The site on this Pseudomonadota endonuclease poses a problem of mixed chemistry: a patch of leucine and phenylalanine side chains lies among glutamines, arginines and acidic loop residues. A binder, here an antibody Fv, has to cover the nonpolar surface while accommodating the polar groups around it.

Target sequence: MAANVTVRGGELDLIMRDGGTWVFVEVRYRRNSDFGGAVASITRQKQQSLLRAAAVWLSRQGASFDSTDCRFDVLAVTGSQVEWLPNAFGQSE

Starting design: VH: QVQLVQSGAEVKKPGASVKVSCKAFGYTFTYHDIHWVRQAPGQGLEWVGWINPNSGNTKYAQKFQGRVTMTRDTSISTAYMELSRLRSDDTAVYYCARVINILGIDWLSVWGQGTMVTVSS VL: DIQMTQSPSSVSASVGDRVTIACRASQDISLDLNWYQQRPGKAPQLLIYAADILASGVPSRFSGSGSGTDFTLTINSLQPEDFATYYCQQSHSYPFTFGGGTKLEIK

Co-folded model of the target and the binder:
């Protein structure tokens, strides 16, 4: 996994590469180990904003969601404990 | 670069079946669902269903339940839609489309060129 | 099922005009609304997803707005290549459903 740069393309916390995949990481801080709550706390408006920011970032790279693999991950932080939730907004079923 | 190429036009009689293919190029076939949408001549767009090419799981619109079967062959990056017990109102262009799902938001990003299926006696 | 109602069903306009197409959902679909353009004899092409985000390569004269039940596609300074049929589509729940289309005709 390669870390490129944190970029303010709207409001993206971290932007990384995992091979050929762009990985957009939303960092969430929690008081305890309830990591499921980290994903649930992200509103539809925030999801749209993240999506718009990622689309702008990709355009600056000469890419798009259509032309390259992308995913959104959540990094849940509880004190000194970190849990990485890959593809946390993935499809149901 | 990313492209879906569908099989050619079909003419069928009522009661027959048709199987339309959709071959994917330029991306990892198993990473994205394939949706099927049809359009009767001069009419709007109607969703038929989807297949997850990785799992083979499907979902069909209730209107087509029992008459449609969606399958795939991952070795050749190809999705299939078969519609049985055809009737004249199944005459339509059948499109496959790749769905992008990101942040729980779906859109039909790339469409095949369409396959005309004509059902006439 | 979520019904999508587009208006108008057709519109005649001139190059350079501003055109607005409305799309209404029968229930709250949040931001889960996409727009497609279909030229005669061609497959649909994505214009806008998530209510207001332009797809790659789509000119900035296209814009989307709305949330909940009422959505709008706007074309500023219409160009000759924009004469086509436009469809909205909800992706909030299955079955995905489309509006009836709006045919944009020259003059």
């Amino acid at each position: 996994m390669a870390a490129n740069v944190t970029v303010r393309g709207g409001e993206l916390d971290l932007i990384m590469r995992d091979g050929g995949t762009w990985v957009f990481v939303e960092v969430r801080y929690r008081r305890n180990s309830d990591f499921g709550g980290a994903v649930a706390s992200i509103t539809r408006q925030k999801q749209q904003s993240l999506l718009r920011a990622a689309a702008v970032w990709l355009s600056r790279q000469g890419a798009s969601f259509d032309s390259t693999d992308c995913r959104f991950d959540v990094l849940a932080v509880t004190g000194s404990q970190v849990e990485w939730l890959p593809n946390a907004f993935g499809q149901s079923e | 670069q990313v492209q879906l190429v569908q099989s050619g036009a079909e003419v069928k009689k009522p009661g027959a079946s048709v199987k339309v293919s959709c071959k994917a190029f330029g991306y990892t076939f198993t990473y994205h669902d394939i949706h099927w949408v049809r359009q009767a001549p001069g009419q709007g767009l109607e969703w038929v269903g989807w297949i997850n090419p990785n799992s083979g799981n499907t979902k069909y619109a209730q209107k087509f339940q029992g008459r449609v079967t969606m399958t795939r062959d991952t070795s050749i990056s190809t999705a299939y839609m078969e519609l049985s017990r055809l009737r004249s109102d199944d005459t339509a262009v059948y499109y496959c489309a790749r769905v992008i799902n990101i942040l729980g938001i779906d859109w039909l990003s790339v469409w095949g060129q369409g396959t005309m299926v004509t059902v006439s006696s | 099922d979520i019904q999508m109602t587009q208006s108008p069903s057709s519109v005649s306009a001139s190059v350079g005009d501003r055109v607005t197409i409305a799309c209404r959902a029968s229930q709250d679909i949040s931001l889960d609304l996409n727009w497609y353009q279909q030229r005669p004899g061609k497959a649909p092409q994505l214009l806008i997803y998530a209510a207001d985000i332009l797809a790659s390569g789509v000119p900035s004269r296209f814009s989307g707005s709305g949330s909940g039940t009422d959505f709008t596609l706007t074309i500023n300074s219409l160009q000759p290549e924009d004469f086509a049929t436009y469809y909205c589509q909800q992706s909030h729940s299955y079955p995905f459903t489309f509006g009836g289309g709006t045919k944009l005709e020259i003059k």

Numbering is sequential along each chain and follows no antibody convention. All structures and outcomes below are computational predictions, untested by experiment.

## Round 1: heavy-chain Y31N and N101G

In the starting design, heavy-chain Y31 rests on target D69, and heavy-chain N101 on target Q91. Calculations indicate that Y31N with N101G is about neutral toward complex formation. Both smaller residues only graze the target, while light-chain L31 gains contact with target Q45, so the original contacts may be minor or offset. The starting design remains the working design.

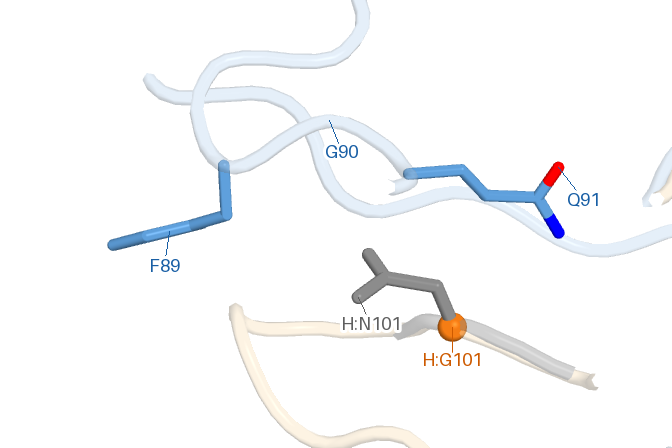
Heavy-chain N101G is shown near target F89, G90 and Q91, with the old side chain in gray, the new residue in orange and target residues in blue. These views use one predicted model apiece and draw its polar contacts as dashes; the text goes by what most predictions agree on, which may be fewer bonds.

## Round 2: heavy-chain L103Y and I105E

In CDR-H3, L103 sits among target Q47, L50, L51, F72 and F89, and I105 touches target L51. Predicted engagement by the L103Y, I105E variant wanes sharply, and the pair is dropped. The binder cannot be placed reliably, so its new contacts are unknown. Tyrosine may crowd the largely nonpolar pocket, and glutamate may be costly to bury beside a leucine, but the two effects cannot be separated.

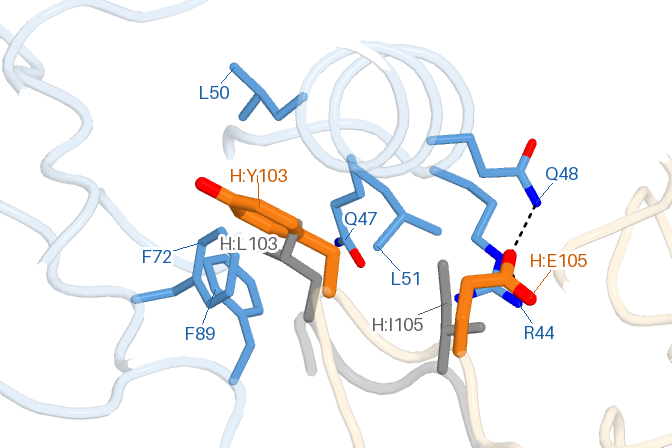
Heavy-chain L103Y and I105E are shown with target Q47, L50, L51, F72 and F89.

## Round 3: heavy-chain I105F

This round concerns I105F alone, at a position whose isoleucine touches only target L51: modelled binding improves. The phenylalanine keeps that contact and extends along the target helix to R44, Q47 and Q48, while the backbone of heavy-chain L103 gains a hydrogen bond to target R44. The broad ring probably covers the aliphatic parts of these long polar side chains, which isoleucine misses. I105F enters the working design.

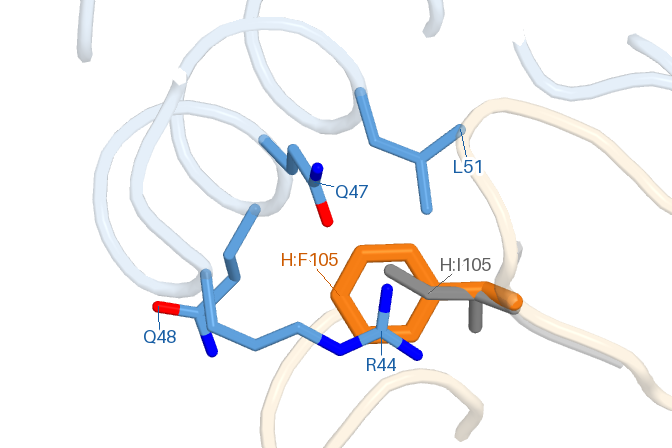
Heavy-chain I105F is shown with target R44, Q47, Q48 and L51.

## Round 4: heavy-chain R98S and F105V

Heavy-chain R98 forms a salt bridge with target D66 and a hydrogen bond to its backbone, while heavy-chain F105 lies along the helix. With R98S and F105V in place, the Fv is expected to bind far worse, and neither is kept. No dependable arrangement of the complex emerges. Losing a charged anchor and the ring's coverage together is a plausible cause, with the share of each unknown.

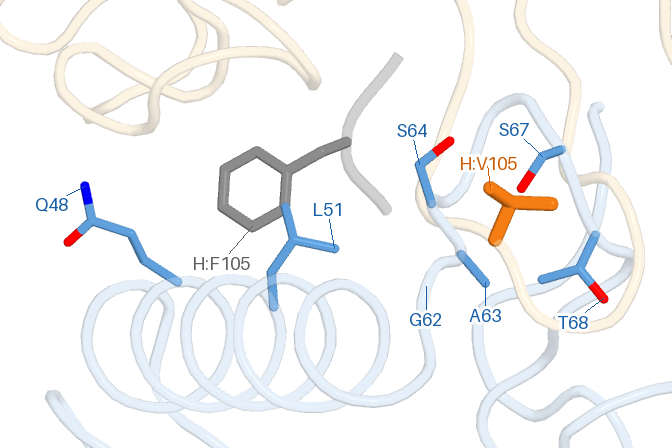
Heavy-chain F105V is overlaid on the working design's pose, with target residues including Q48, L51 and S64.

## Round 5: heavy-chain Y31N and light-chain A55R

Heavy-chain Y31 lies against target D69, whereas light-chain A55, in CDR-L2, has no stable partner on the target. By calculation, Y31N with A55R favors complex formation, and both are carried forward.

Light-chain R55 forms a salt bridge with target D66. Heavy-chain N31 and H32 both hydrogen-bond to target D69, and heavy-chain I100 meets target F65. The acidic loop thus receives a positive charge and hydrogen-bond donors, which likely explains the gain. Y31N brings no net benefit in round 1, which hints at a role for the arginine, but neither replacement is tested alone.

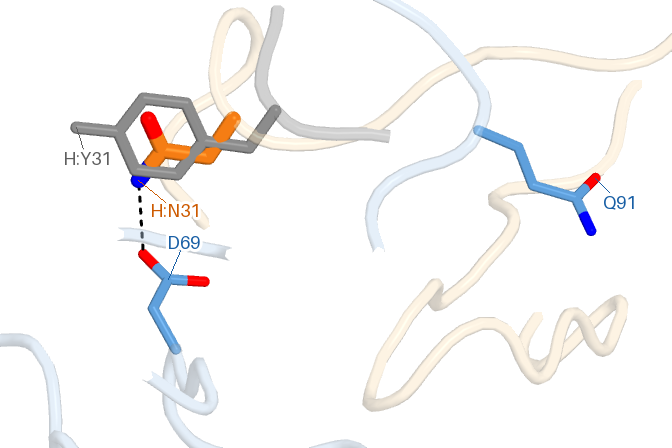
Heavy-chain Y31N is shown with target D69 and Q91.

## Round 6: heavy-chain W107I

Heavy-chain W107 covers target L51 and F65 in the nonpolar patch. Modelled engagement weakens with W107I. The isoleucine makes no lasting contact with the target, apparently lacking the reach of the indole ring. New contacts from heavy-chain W50 to target E93 and from heavy-chain S109 to target D66 do not make up the loss, and tryptophan stays.

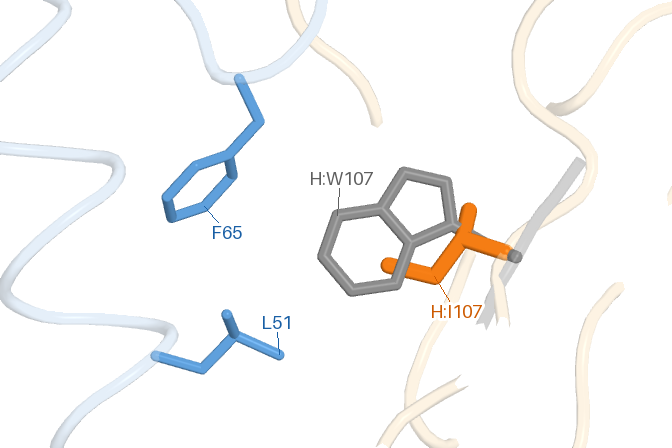
Heavy-chain W107I is shown with target L51 and F65.

## Round 7: heavy-chain I102L and light-chain H92Y

Heavy-chain I102 nestles against target L51, F65 and F72, while light-chain H92 makes no consistent contact. For I102L with H92Y, the prediction is that binding holds. Leucine keeps the same partners and adds target C70, and the tyrosine remains unengaged. The patch seems to accept either aliphatic isomer. The working design is unchanged.

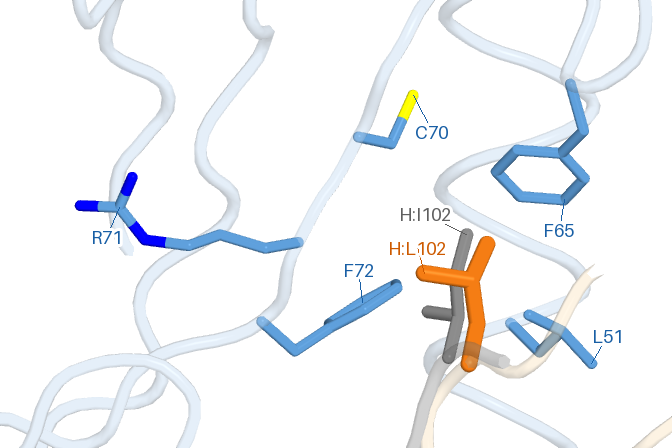
Heavy-chain I102L is shown with target L51, F65, C70 and F72.

## Round 8: light-chain S56D

Light-chain S56 only brushes target S64. With S56D in place, the Fv is predicted to bind about as well as before. Aspartate sits more closely against that serine, but a peripheral contact with no charge pairing probably adds little. The replacement is not retained.

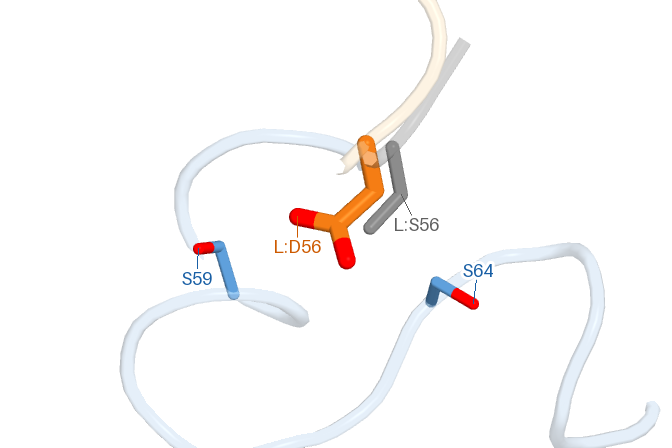
Light-chain S56D is shown with target S59 and S64.

## Round 9: heavy-chain N57E and G104R

Heavy-chain N57 grazes target E93, and heavy-chain G104 uses its backbone to hydrogen-bond with target R44 and the backbone of target F89. Calculations find N57E with G104R roughly neutral toward complex formation, and neither is adopted. The glutamate has no steady partner. The arginine keeps the bond to R44 and trades the other for packing against F89, an exchange that may roughly balance.

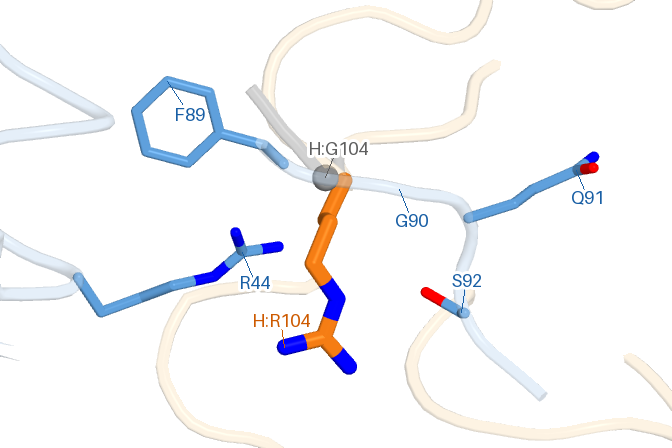
Heavy-chain G104R is shown with target R44, F89, G90 and Q91.

## Round 10: heavy-chain F105V and W107L

Heavy-chain F105 spans target R44, Q47, Q48 and L51, and heavy-chain W107 bridges target L51 and F65. Computed engagement by the F105V, W107L variant falls steeply, so both rings stay.

Valine reaches only L51, and leucine has no stable hold on the target. Hydrogen bonds also disappear between heavy-chain N31 and H32 and target D69, and between the heavy-chain L103 backbone and target R44. Others form, from the heavy-chain N31 backbone to target Q91 and from heavy-chain S109 to target D66. These wider shifts suggest that the rings help to seat the binder as well as to bury surface.

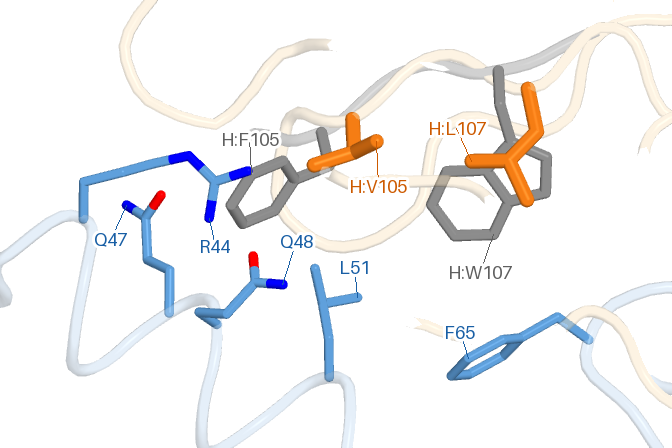
Heavy-chain F105V and W107L are shown with target R44, Q47, Q48, L51 and F65.

## Round 11: heavy-chain H32N and F105L

Heavy-chain H32 hydrogen-bonds to target D69, and heavy-chain F105 covers the target helix from R44 to L51. The modelled consequence of H32N with F105L is that binding worsens, and the pair is set aside.

Asparagine loses the bond to D69 and merely skims target Q91. Leucine retains target R44 and Q47 but gives up Q48 and L51. The heavy-chain L103 backbone again loses its bond to R44, although heavy-chain D33 gains one to Q91. Either replacement could account for the decline.

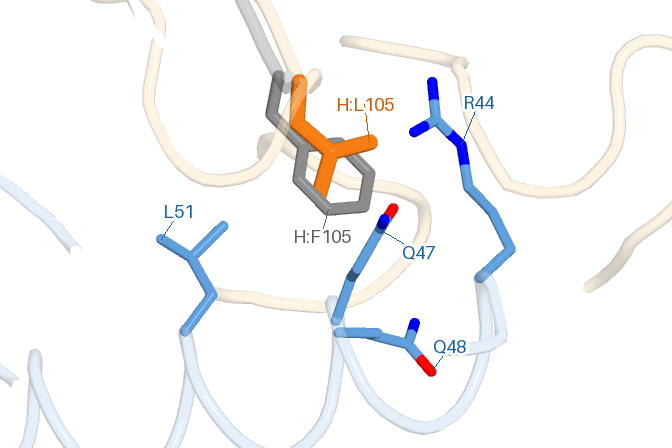
Heavy-chain F105L is shown with target R44, Q47, Q48 and L51.

## Round 12: heavy-chain D106E

Heavy-chain D106 lies between F105 and W107 in CDR-H3 but has no regular contact with the target. With D106E, the Fv is expected to bind much the same. The longer acid also finds no partner, so extra length alone appears to offer nothing. Aspartate remains in the working design.

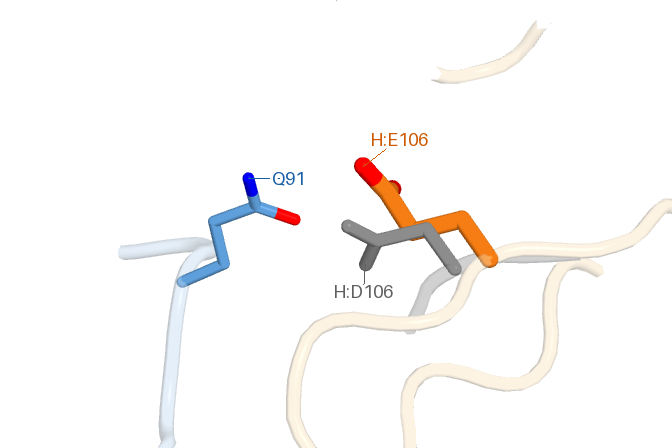
Heavy-chain D106E is shown with target Q91.

## Round 13: heavy-chain D33N and D106K

Heavy-chain D33 lightly touches target S92, and heavy-chain D106 is unpaired at the interface. Calculations indicate that D33N with D106K favors complex formation, and both join the working design.

The lysine forms a salt bridge with target E93, which the asparagine only grazes. Heavy-chain W50 and light-chain Y94 also close against E93, the tyrosine adding a hydrogen bond, while heavy-chain I100 leaves target F65. Removing two negative charges and adding a positive one probably makes this surface more hospitable to the target's terminal glutamate. The salt bridge is the most direct change, but its contribution is not isolated from that of D33N.

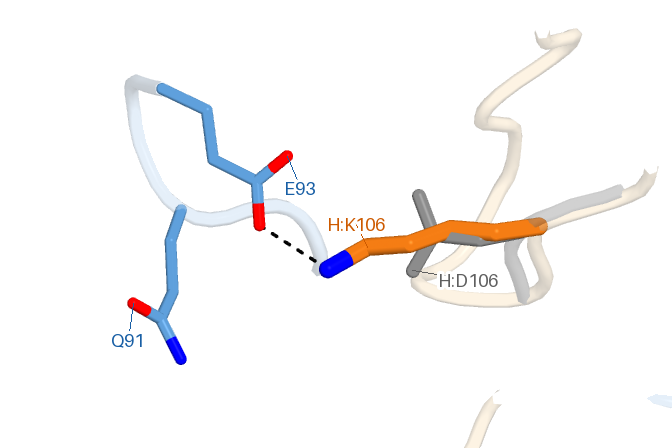
Heavy-chain D106K is shown with target Q91 and E93.

## Round 14: light-chain Y49F

Light-chain Y49, a framework residue, presses against target L51 and F65. Predicted engagement persists essentially unchanged with Y49F. Phenylalanine keeps both partners, and heavy-chain I100 regains contact with F65. The ring seems to do the work here, with little need for the hydroxyl. Tyrosine is retained.

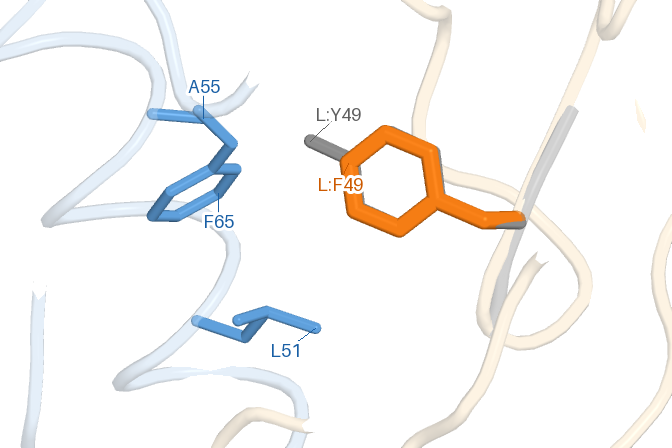
Light-chain Y49F is shown with target L51, A55 and F65.

## Round 15: light-chain A51Q

Here A51Q replaces a light-chain alanine that scarcely reaches target Q48: computed binding holds. The glutamine hydrogen-bonds to Q48, and heavy-chain I100 again meets target F65. Q48 already has partners in light-chain A50 and D52, and a further bond may do little more than replace one to water. A51Q is not carried forward.

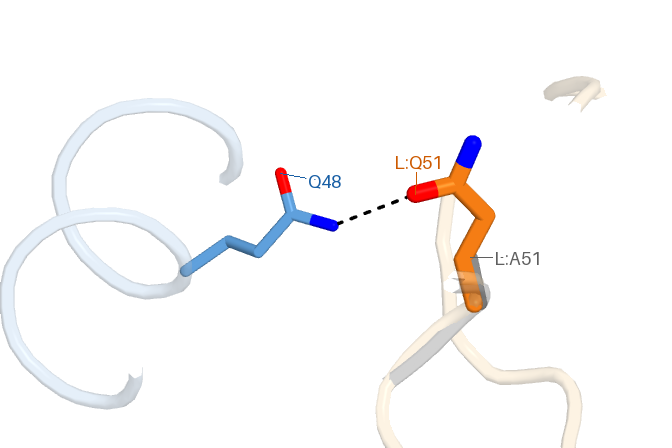
Light-chain A51Q is shown with target Q48.

## Round 16: heavy-chain K106R

Heavy-chain K106 forms a salt bridge with target E93. With K106R in place, the Fv is predicted to bind about equally well. Arginine preserves the bridge, suggesting that the positive charge matters more than the group carrying it. Lysine stays.

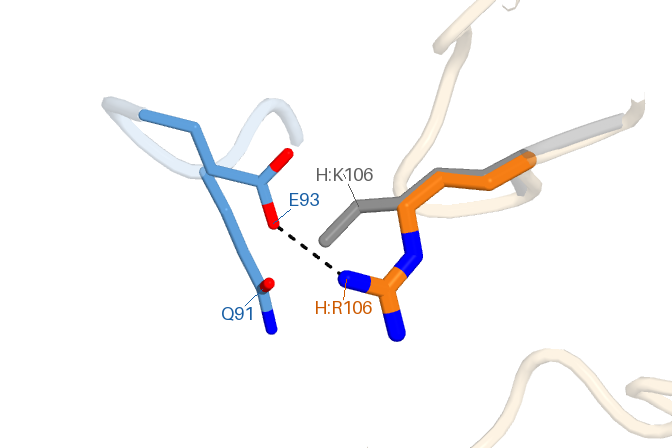
Heavy-chain K106R is shown with target Q91 and E93.

## The final design and the target's preferences

The best design is that of round 13, carrying heavy-chain Y31N, D33N, I105F and D106K and light-chain A55R. It is predicted to bind far better than the start, with a confidently modelled interface.

Final design: VH: QVQLVQSGAEVKKPGASVKVSCKAFGYTFTNHNIHWVRQAPGQGLEWVGWINPNSGNTKYAQKFQGRVTMTRDTSISTAYMELSRLRSDDTAVYYCARVINILGFKWLSVWGQGTMVTVSS VL: DIQMTQSPSSVSASVGDRVTIACRASQDISLDLNWYQQRPGKAPQLLIYAADILRSGVPSRFSGSGSGTDFTLTINSLQPEDFATYYCQQSHSYPFTFGGGTKLEIK

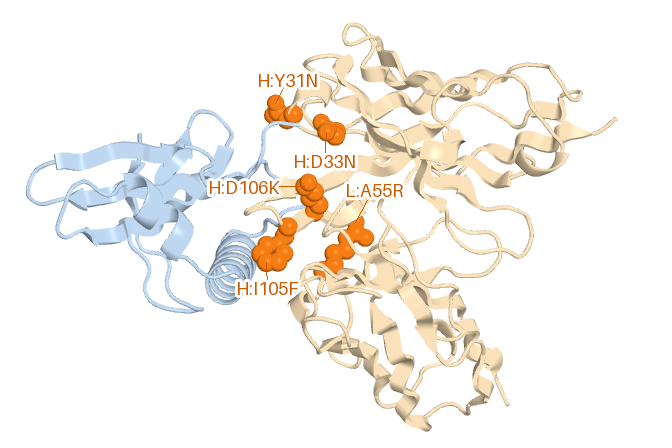
The whole final complex is shown with the target in pale blue, the binder in pale orange and side chains that differ from the start as orange spheres.

The predictions favor a nonpolar CDR-H3 over the target patch around L51, F65 and F72. On the heavy chain, this means isoleucine or leucine at 102, leucine at 103, phenylalanine at 105 and tryptophan at 107. Either tyrosine or phenylalanine at light-chain 49 completes the cover.

Around this core, they favor complementary charges and hydrogen bonds. Heavy-chain R98 and light-chain R55 meet target D66, heavy-chain N31 and H32 meet target D69, and lysine or arginine at heavy-chain 106, alongside a neutral residue at 33, meets target E93. On the basic helix the charges reverse, with light-chain D32 and D52 pairing with target R44 and R52, although neither aspartate is varied here.

The predictions argue against smaller aliphatic residues at heavy-chain 105 and 107. On the evidence of paired replacements only, they also caution against tyrosine at heavy-chain 103, an acid at 105, and the loss of R98 or H32. Extra polar contacts at the rim, as from light-chain 51 or 56, bring no clear computed benefit.